Substitutions in a minibinder against demethylmenaquinone methyltransferase

The target is demethylmenaquinone methyltransferase from Chloroflexota: MTGTPPPGRREAPADVERLYDPSADRAGYVRRMFGEIAGRYDLMNTIMTGGRHHAWRAATARALARPGDRVVDVGCGTGDLSLACARAGAGVVLGVDFAAPMLPLARRMAARRGAEGAAGVAFVQGDGLRLPLADGAADAWCAAFVMRNVPDVDGLLAEAHRVLRPGGRLAVLDIPRIEGGVLTPFKRFHLARVVPLLGRVFGGHSDAYSYLPVSAEHFMSVGELSARLEASGFEVERVRTFGMGTVTLHVAVRVG

The starting design is a 63-residue minibinder: SIDVKGDPELGKKWEDIVDKLKNKLDNGEEVTKEDRKEFTRIILKVFWKAKDDNRPFDVSFLD

Here is the predicted structure of the unmutated complex.
Amino acid sequence: MTGTPPPGRREAPADVERLYDPSADRAGYVRRMFGEIAGRYDLMNTIMTGGRHHAWRAATARALARPGDRVVDVGCGTGDLSLACARAGAGVVLGVDFAAPMLPLARRMAARRGAEGAAGVAFVQGDGLRLPLADGAADAWCAAFVMRNVPDVDGLLAEAHRVLRPGGRLAVLDIPRIEGGVLTPFKRFHLARVVPLLGRVFGGHSDAYSYLPVSAEHFMSVGELSARLEASGFEVERVRTFGMGTVTLHVAVRVG
Amino acid sequence: SIDVKGDPELGKKWEDIVDKLKNKLDNGEEVTKEDRKEFTRIILKVFWKAKDDNRPFDVSFLD
């Protein structure tokens, strides 16, 4: 795909489906898009989840982190899950995001929590497919609202497996594709009517709101993600749902 | 109407505000700051009610 968009302009919403063409640079597009919306990222998540995403990230951290754990948070965004892991007792948390503009926002959030709330947390630019960690260097690995954006899920999970020690834990919090074609009325209305309208109501210039339903549609179902985790050397220990079924948490353990 | 934890009136408000704003946008009418605040308050109420929690919402972050 030769269609790198001009600087300072977003691609038209109809072009989002082309990101799933095998020739497209979806990773590059996603990096640029999140860089453009970094200052509105928390607002977007708040509207999309009714303000519950912080509580769901806190629940994720409590399910994942153990006292003294070395945690890696892939796609850390503005750092909410990283800080939740520290609050849950992690000894060290490394938040990694490939969208460089997220890191100052994450550091600002850490500063608002004070030294006690952010002790042992650091944020770096990086790629979840090539983490700056040795084999077995992490006790826990997590990603929130990131997996559906990753073009190489198997590679991401292989890297998670590599950096986790045997018996280390993994948590994925994300928006699964609806399995079976039948939607609850709540989920159908939210995804089909509310989400596409958000871009028209709040900005018109960000294709993040057009991207979300397309990315969810192309992502794995709950069962497919469980199966993919198991094929990648993890045993799924727990699956929880939030937001009337719009969001799921997978917790798994590295086997082997 | 959409069931929001047994509150069909809130479900109707949710559907109504979505329809209202879609109609304004389709007709080329301006979506005002107050429209955005109302839309946001209703969405937040829907998701908090889905959790069985009726806390008041402050939307001043949209100012």

Every structure and outcome described here is a computational prediction, not a measurement.

Round 1 makes K51D in the binder's second helix, and the variant outperforms the starting design in silico by a wide margin. The lysine only grazes target R52. The aspartate forms a salt bridge with that arginine and hydrogen bonds to target W56 and the backbone of G243. Binder V4, K5 and F47 also gain contacts with target F186, M244 and W56, respectively. A short, acidic side chain probably suits both the nearby positive charge and the hydrogen-bond donors around it. This variant becomes the template, the best design so far, on which further substitutions are made.

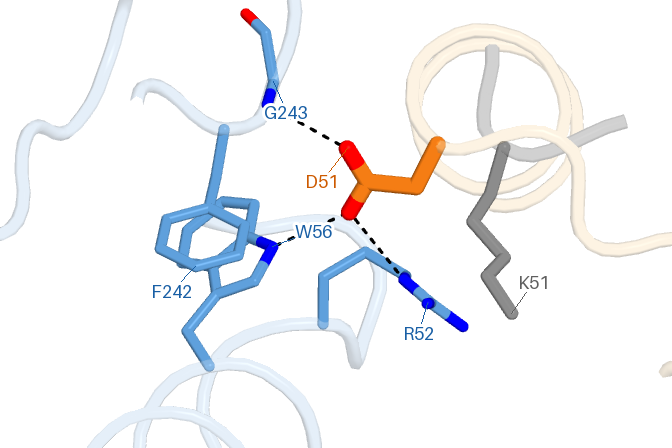
K51D is shown with the old side chain in gray, the new one in orange, and target R52, W56, F242 and G243 in blue. In every panel, a dashed line is a polar contact in that particular model; the text goes by what most predictions agree on, which may be fewer bonds.

Round 2 tries F47L, also in the second helix, which greatly underperforms the template. The phenylalanine lies against target T49, R52, W56, F186, H190 and G243, spanning several stretches of the target chain. Leucine picks up target M48 and G50 but loses R52, W56 and G243, and the binder shifts position. The broad aromatic ring seems to fill this site in a way leucine cannot.

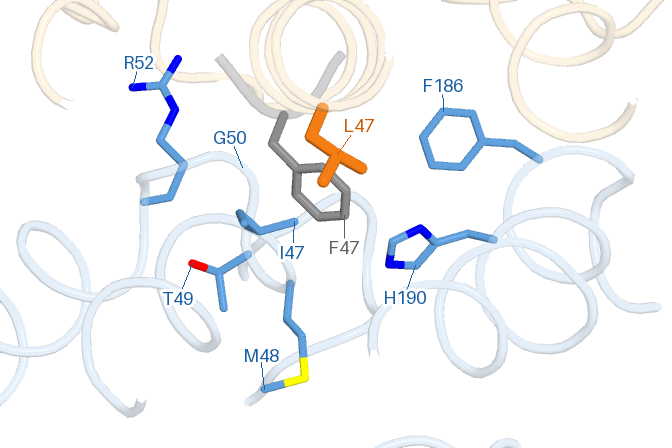
F47L is shown among target M48, T49, G50, R52, F186 and H190.

In round 3, R36V underperforms in silico. The arginine, early in the second helix, rests on target F202 and hydrogen bonds to the backbone of V201. Valine keeps only the F202 contact, while binder F39 loses target V201 and binder I43 loses target V194. The shorter reach and the missing hydrogen-bond donor may both contribute.

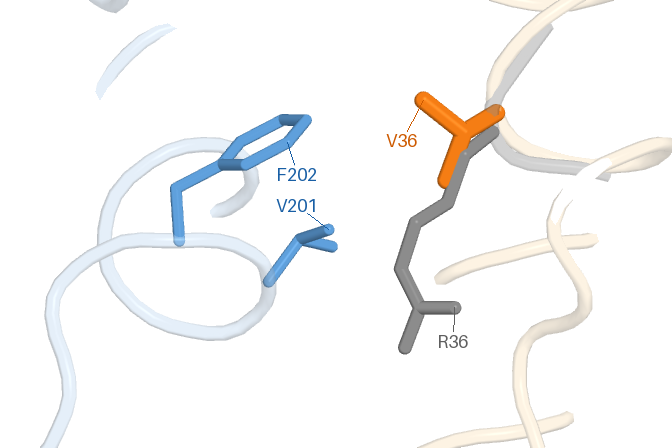
R36V appears beside target V201 and F202.

Round 4 tests F47I, and the design underperforms the template. Isoleucine touches target T49, G50 and R52 but no longer reaches W56, F186, H190 or G243. Binder W48 gains a contact with target G50. Taken with the leucine result, this suggests that position 47 needs the ring's size and shape as well as its hydrophobicity.

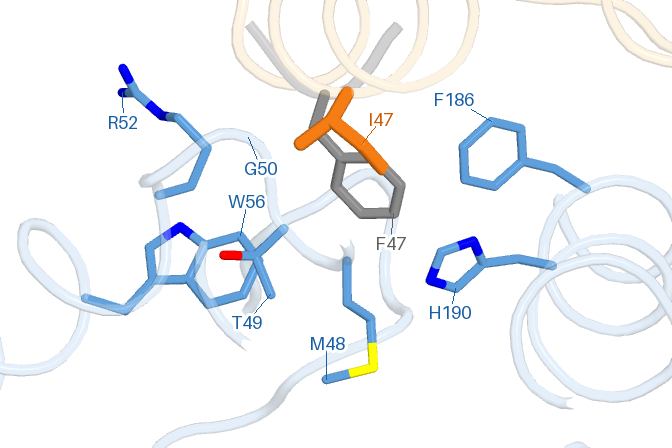
F47I is drawn with target T49, G50, R52, W56, F186 and H190.

With R36D in round 5, the design underperforms badly in silico. No reliable placement of the binder is predicted, so its contacts cannot be read. Aspartate cannot donate the arginine's hydrogen bond to target V201, and a short, charged side chain is plausibly a poorer neighbor for target F202 than valine is.

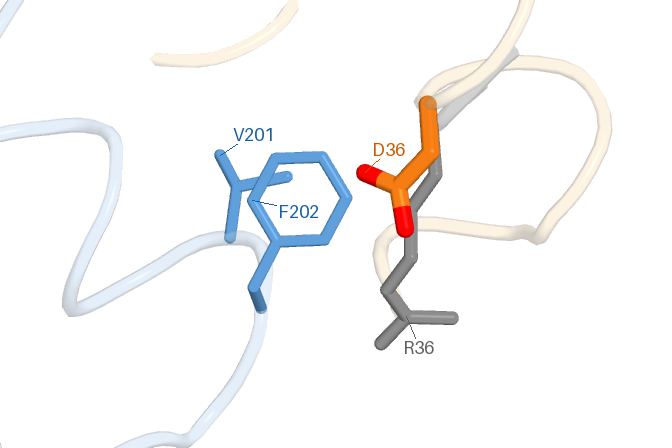
R36D is laid onto the template's pose near target V201 and F202.

Round 6 makes W14F in the first helix and performs about level with the template, which keeps W14. Tryptophan contacts target F186, F189, H190 and V194. Phenylalanine retains all but H190, although binder I43 also loses target V194. The smaller aromatic ring apparently covers enough of this largely hydrophobic patch.

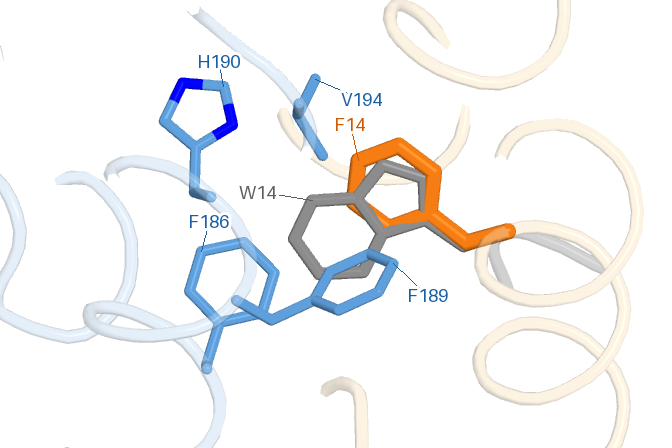
W14F is shown against target F186, F189, H190 and V194.

Round 7 introduces V46W in the second helix, which underperforms by a large margin. Valine sits against target F186, whereas the tryptophan variant yields no dependable model of the complex. The likely reason is that so large a ring has no room in this part of the interface.

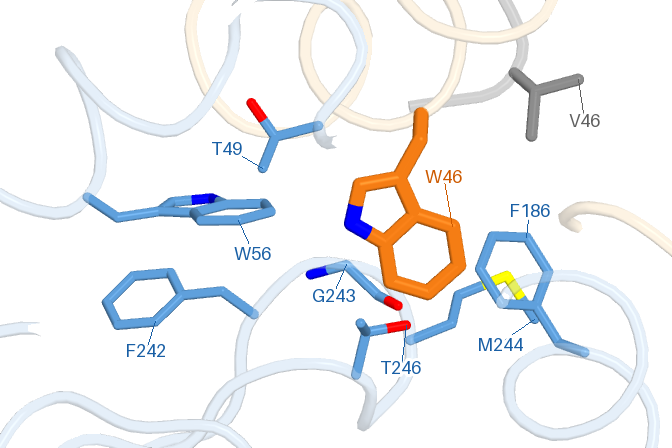
V46W is overlaid on the template's pose among target T49, W56, F186, G243 and M244.

In round 8, I2M, in the binder's N-terminal loop, underperforms in silico. Both side chains touch target P185, F186 and F189, so the contacts do not explain the difference.

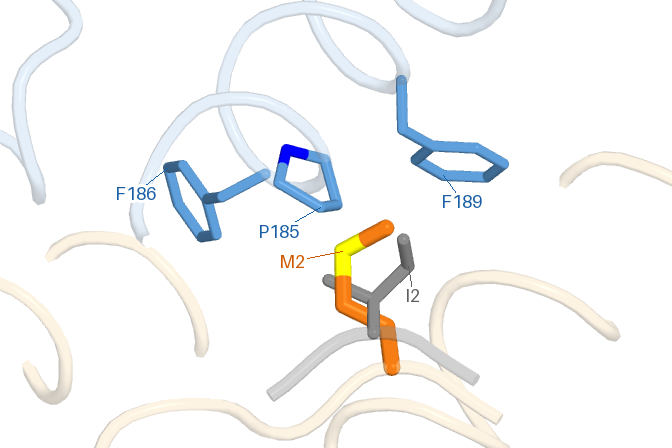
I2M appears next to target P185, F186 and F189.

Round 9 combines V18R in the first helix with W48N in the second, and the pair heavily underperforms the template. Binder V18 normally nestles against target F189, R193 and L197, and binder W48 leans on target R52. The variant cannot be placed with confidence. An arginine in a mostly hydrophobic spot beside target R193 is a plausible cause, but neither substitution is tested alone.

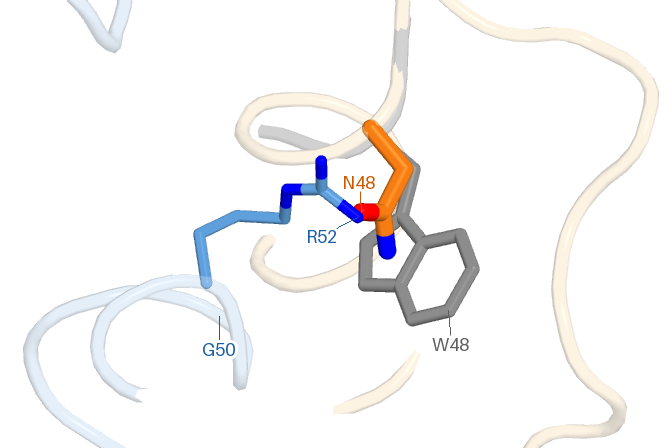
W48N is laid onto the template's pose beside target G50 and R52.

Round 10 makes K22E in the first helix, which outperforms the template in silico. The lysine makes little contact with target R193, L197 and R200. Glutamate forms a salt bridge with R193 and lies against L197, which binder L21 now touches too. The gain could come from the new salt bridge or from removing a positive charge near two target arginines. K22E joins K51D in the template.

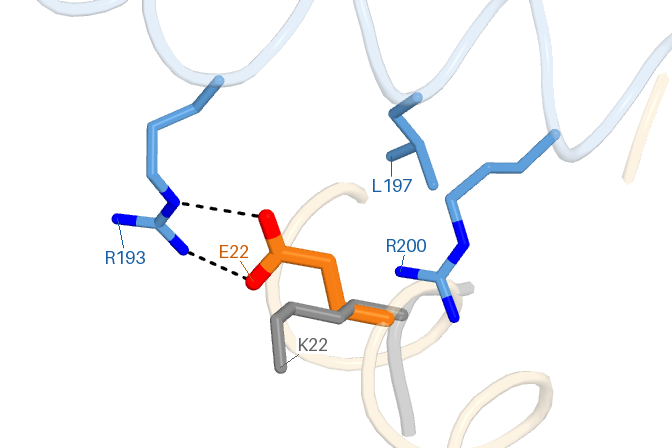
K22E is drawn with target R193, L197 and R200.

In round 11, E22G leaves predicted performance about unchanged. Glycine gives up the salt bridge with target R193 and only skims L197 and R200. That the loss costs so little suggests that the previous gain comes mainly from removing the lysine. The template retains E22.

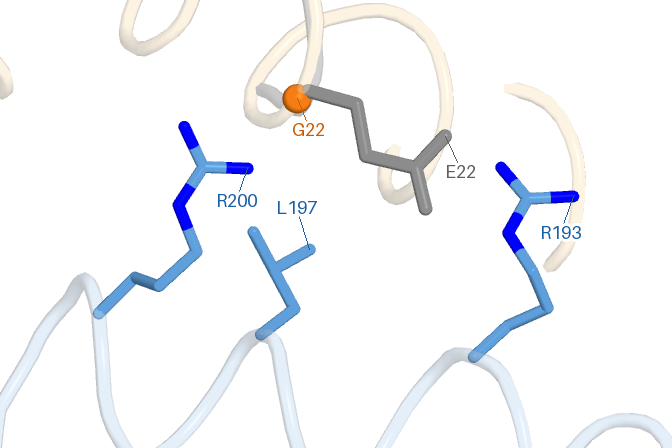
E22G is shown near target R193, L197 and R200.

Round 12 pairs F47G with D51M, and the result greatly underperforms in silico. Glycine leaves the phenylalanine's site almost empty, with only faint contact to target T49, G50 and R52. Methionine touches target T49, R52, W56 and G243 but makes neither the aspartate's salt bridge nor its hydrogen bonds. Both losses probably matter, though their shares cannot be separated.

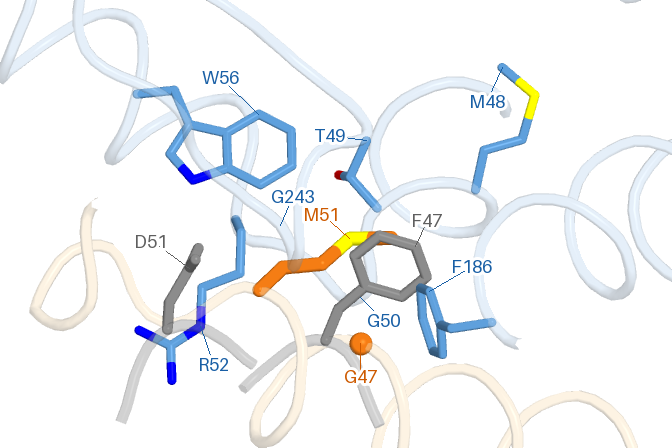
F47G and D51M appear among target T49, G50, R52, W56, F186 and G243.

Round 13 makes T40V and W48R in the second helix, and together they outperform the template. Threonine hardly reaches target I47 and F202, whereas valine, similar in shape but nonpolar, settles against F202. At position 48, arginine gives up the tryptophan's hydrogen bond to the backbone of target G50 and its packing on R52, and brings a like charge close to R52. Binder F47 gains target G50 and T246, while binder F39 loses target V201. Better hydrophobic packing may outweigh the repulsion, but neither substitution can be credited alone. Both enter the template.

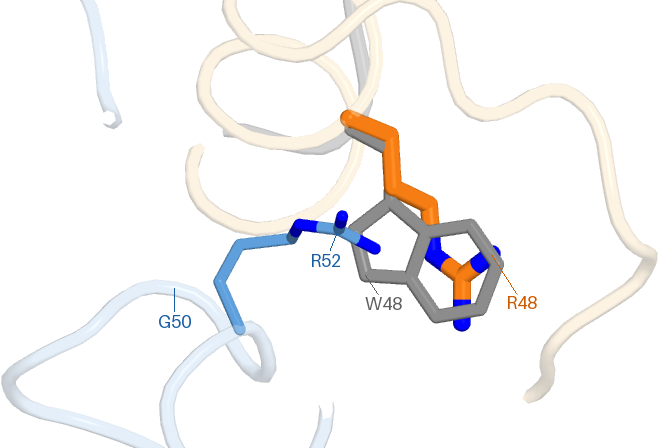
W48R is shown beside target G50 and R52.

D51Y, in round 14, underperforms by a wide margin in silico. Tyrosine still contacts target R52, W56 and G243, but the salt bridge and hydrogen bonds disappear. Binder F47 also loses target W56 and G243, and binder K5 loses target M244. This single substitution suggests that bulk cannot replace the aspartate's polar interactions and may disturb its neighbors.

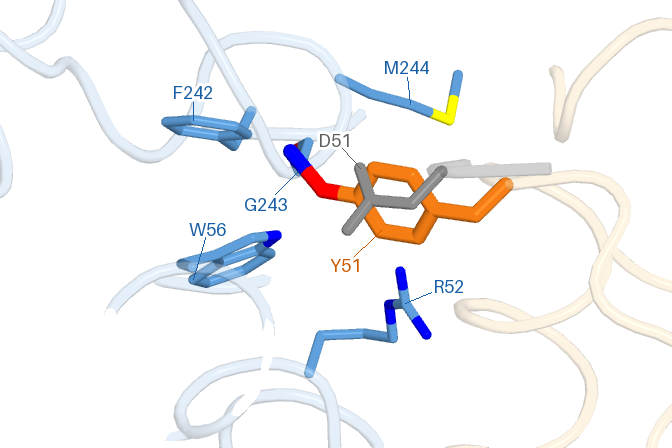
D51Y is drawn with target R52, W56, G243 and M244.

Round 15 combines W14N with I43W, and the design strongly underperforms the template. Asparagine abandons the tryptophan's patch on the target, keeping only a trace of contact with F189. In the second helix, W43 adds target I47 and H190 to the isoleucine's contacts with V194 and L198. The binder shifts, and its V4, V31 and D51 lose packing on target F186, V201 and R52, respectively. Losing the ring at 14, crowding at 43, or both could be responsible.

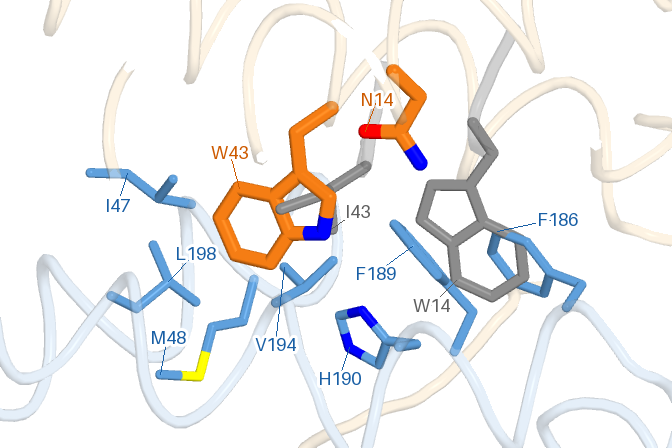
W14N and I43W appear with target I47, F186, F189, H190, V194 and L198.

In round 16, E22Y roughly matches the template in silico and is not carried forward. Tyrosine trades the salt bridge with target R193 for packing against R193 and L197 and hydrogen bonds to their backbone. Binder R36 also regains its hydrogen bond to target V201. With glutamate, glycine and tyrosine faring alike, avoiding lysine's positive charge seems to be what counts here.

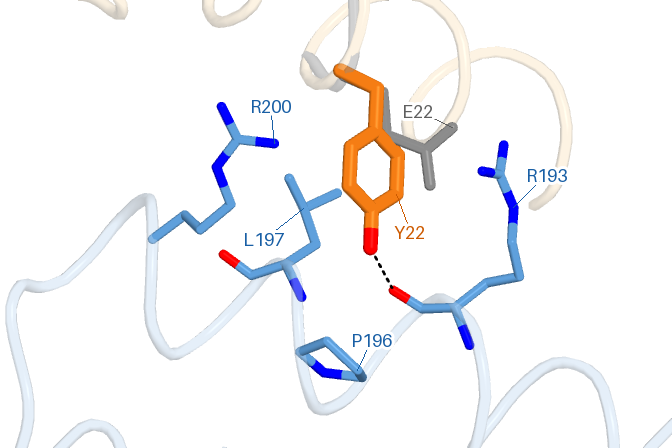
E22Y is shown alongside target R193, P196, L197 and R200.

Round 17 tests A50M with D51W, adjacent in the second helix, and the pair underperforms severely. Alanine fits against target F186, G243 and M244, and methionine loses G243. Tryptophan spreads over target T49, R52, W56, G243 and M244 without the aspartate's polar bonds. Binder F47 loses target T49 and W56, and binder V4 loses target F186. The result agrees with the other replacements of D51, though added bulk at 50 may contribute.

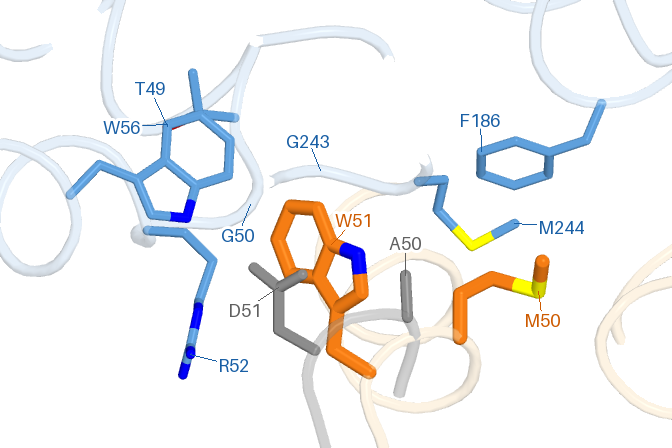
A50M and D51W are drawn among target T49, R52, W56, F186, G243 and M244.

Round 18 makes L25D in the first helix along with A50G, and this variant greatly underperforms in silico. In the template, L25 rests on target R200, and A50 on target F186, G243 and M244. No trustworthy arrangement is predicted for the variant. Both substitutions remove nonpolar surface, and glycine can loosen a helix, but the cause cannot be assigned to either.

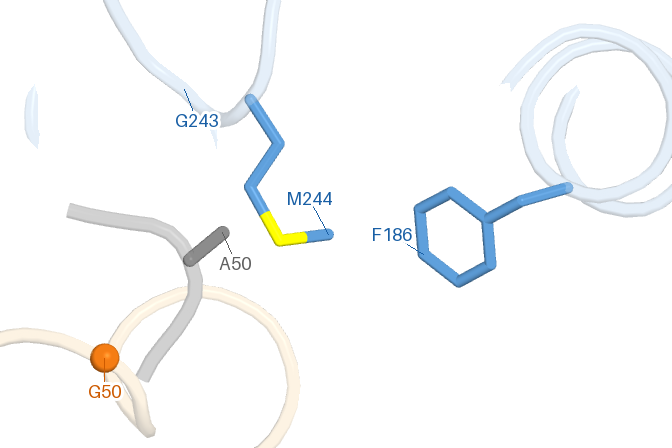
A50G is overlaid on the template's pose near target F186, G243 and M244.

The best design overall is the template from round 13, carrying K22E, T40V, W48R and K51D. It far outperforms the starting design in silico, and its interface is predicted with confidence.

Its sequence is: SIDVKGDPELGKKWEDIVDKLENKLDNGEEVTKEDRKEFVRIILKVFRKADDDNRPFDVSFLD

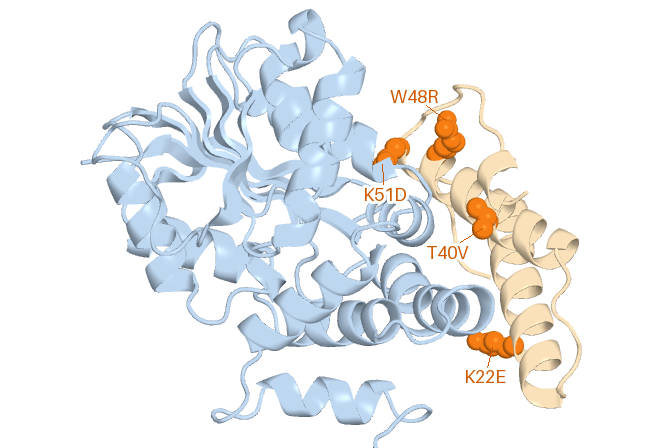
The whole final complex is shown with the target in pale blue, the binder in pale orange, and the side chains that differ from the start as orange spheres.

Against this target, the predictions most clearly favor two features of the binder's second helix. One is phenylalanine at 47, spanning target T49, W56, F186, H190 and G243, where leucine and isoleucine fall short. The other is aspartate at 51, pairing with target R52 and hydrogen bonding to W56 and G243, where every variant with a larger, uncharged residue fares much worse. Nearby, the favored designs keep small hydrophobic side chains at 46 and 50, although position 50 changes only in paired substitutions. Arginine is preferred to valine or aspartate at 36, beside target V201 and F202, and binder V40 and R48 are supported only as a pair.

Along the target surface from F186 to F202, the predictions favor an aromatic ring at binder position 14 and isoleucine over methionine at 2. Paired substitutions give weaker support for keeping binder V18, L25 and I43. Position 22 accepts varied side chains, but lysine is disfavored there, near target R193 and R200, which binder D19 and D26 engage in salt bridges. The changes to avoid, on these predictions, are shrinking F47, replacing D51, putting a bulky ring at 46 and, more tentatively, placing charges at the first helix's hydrophobic contacts.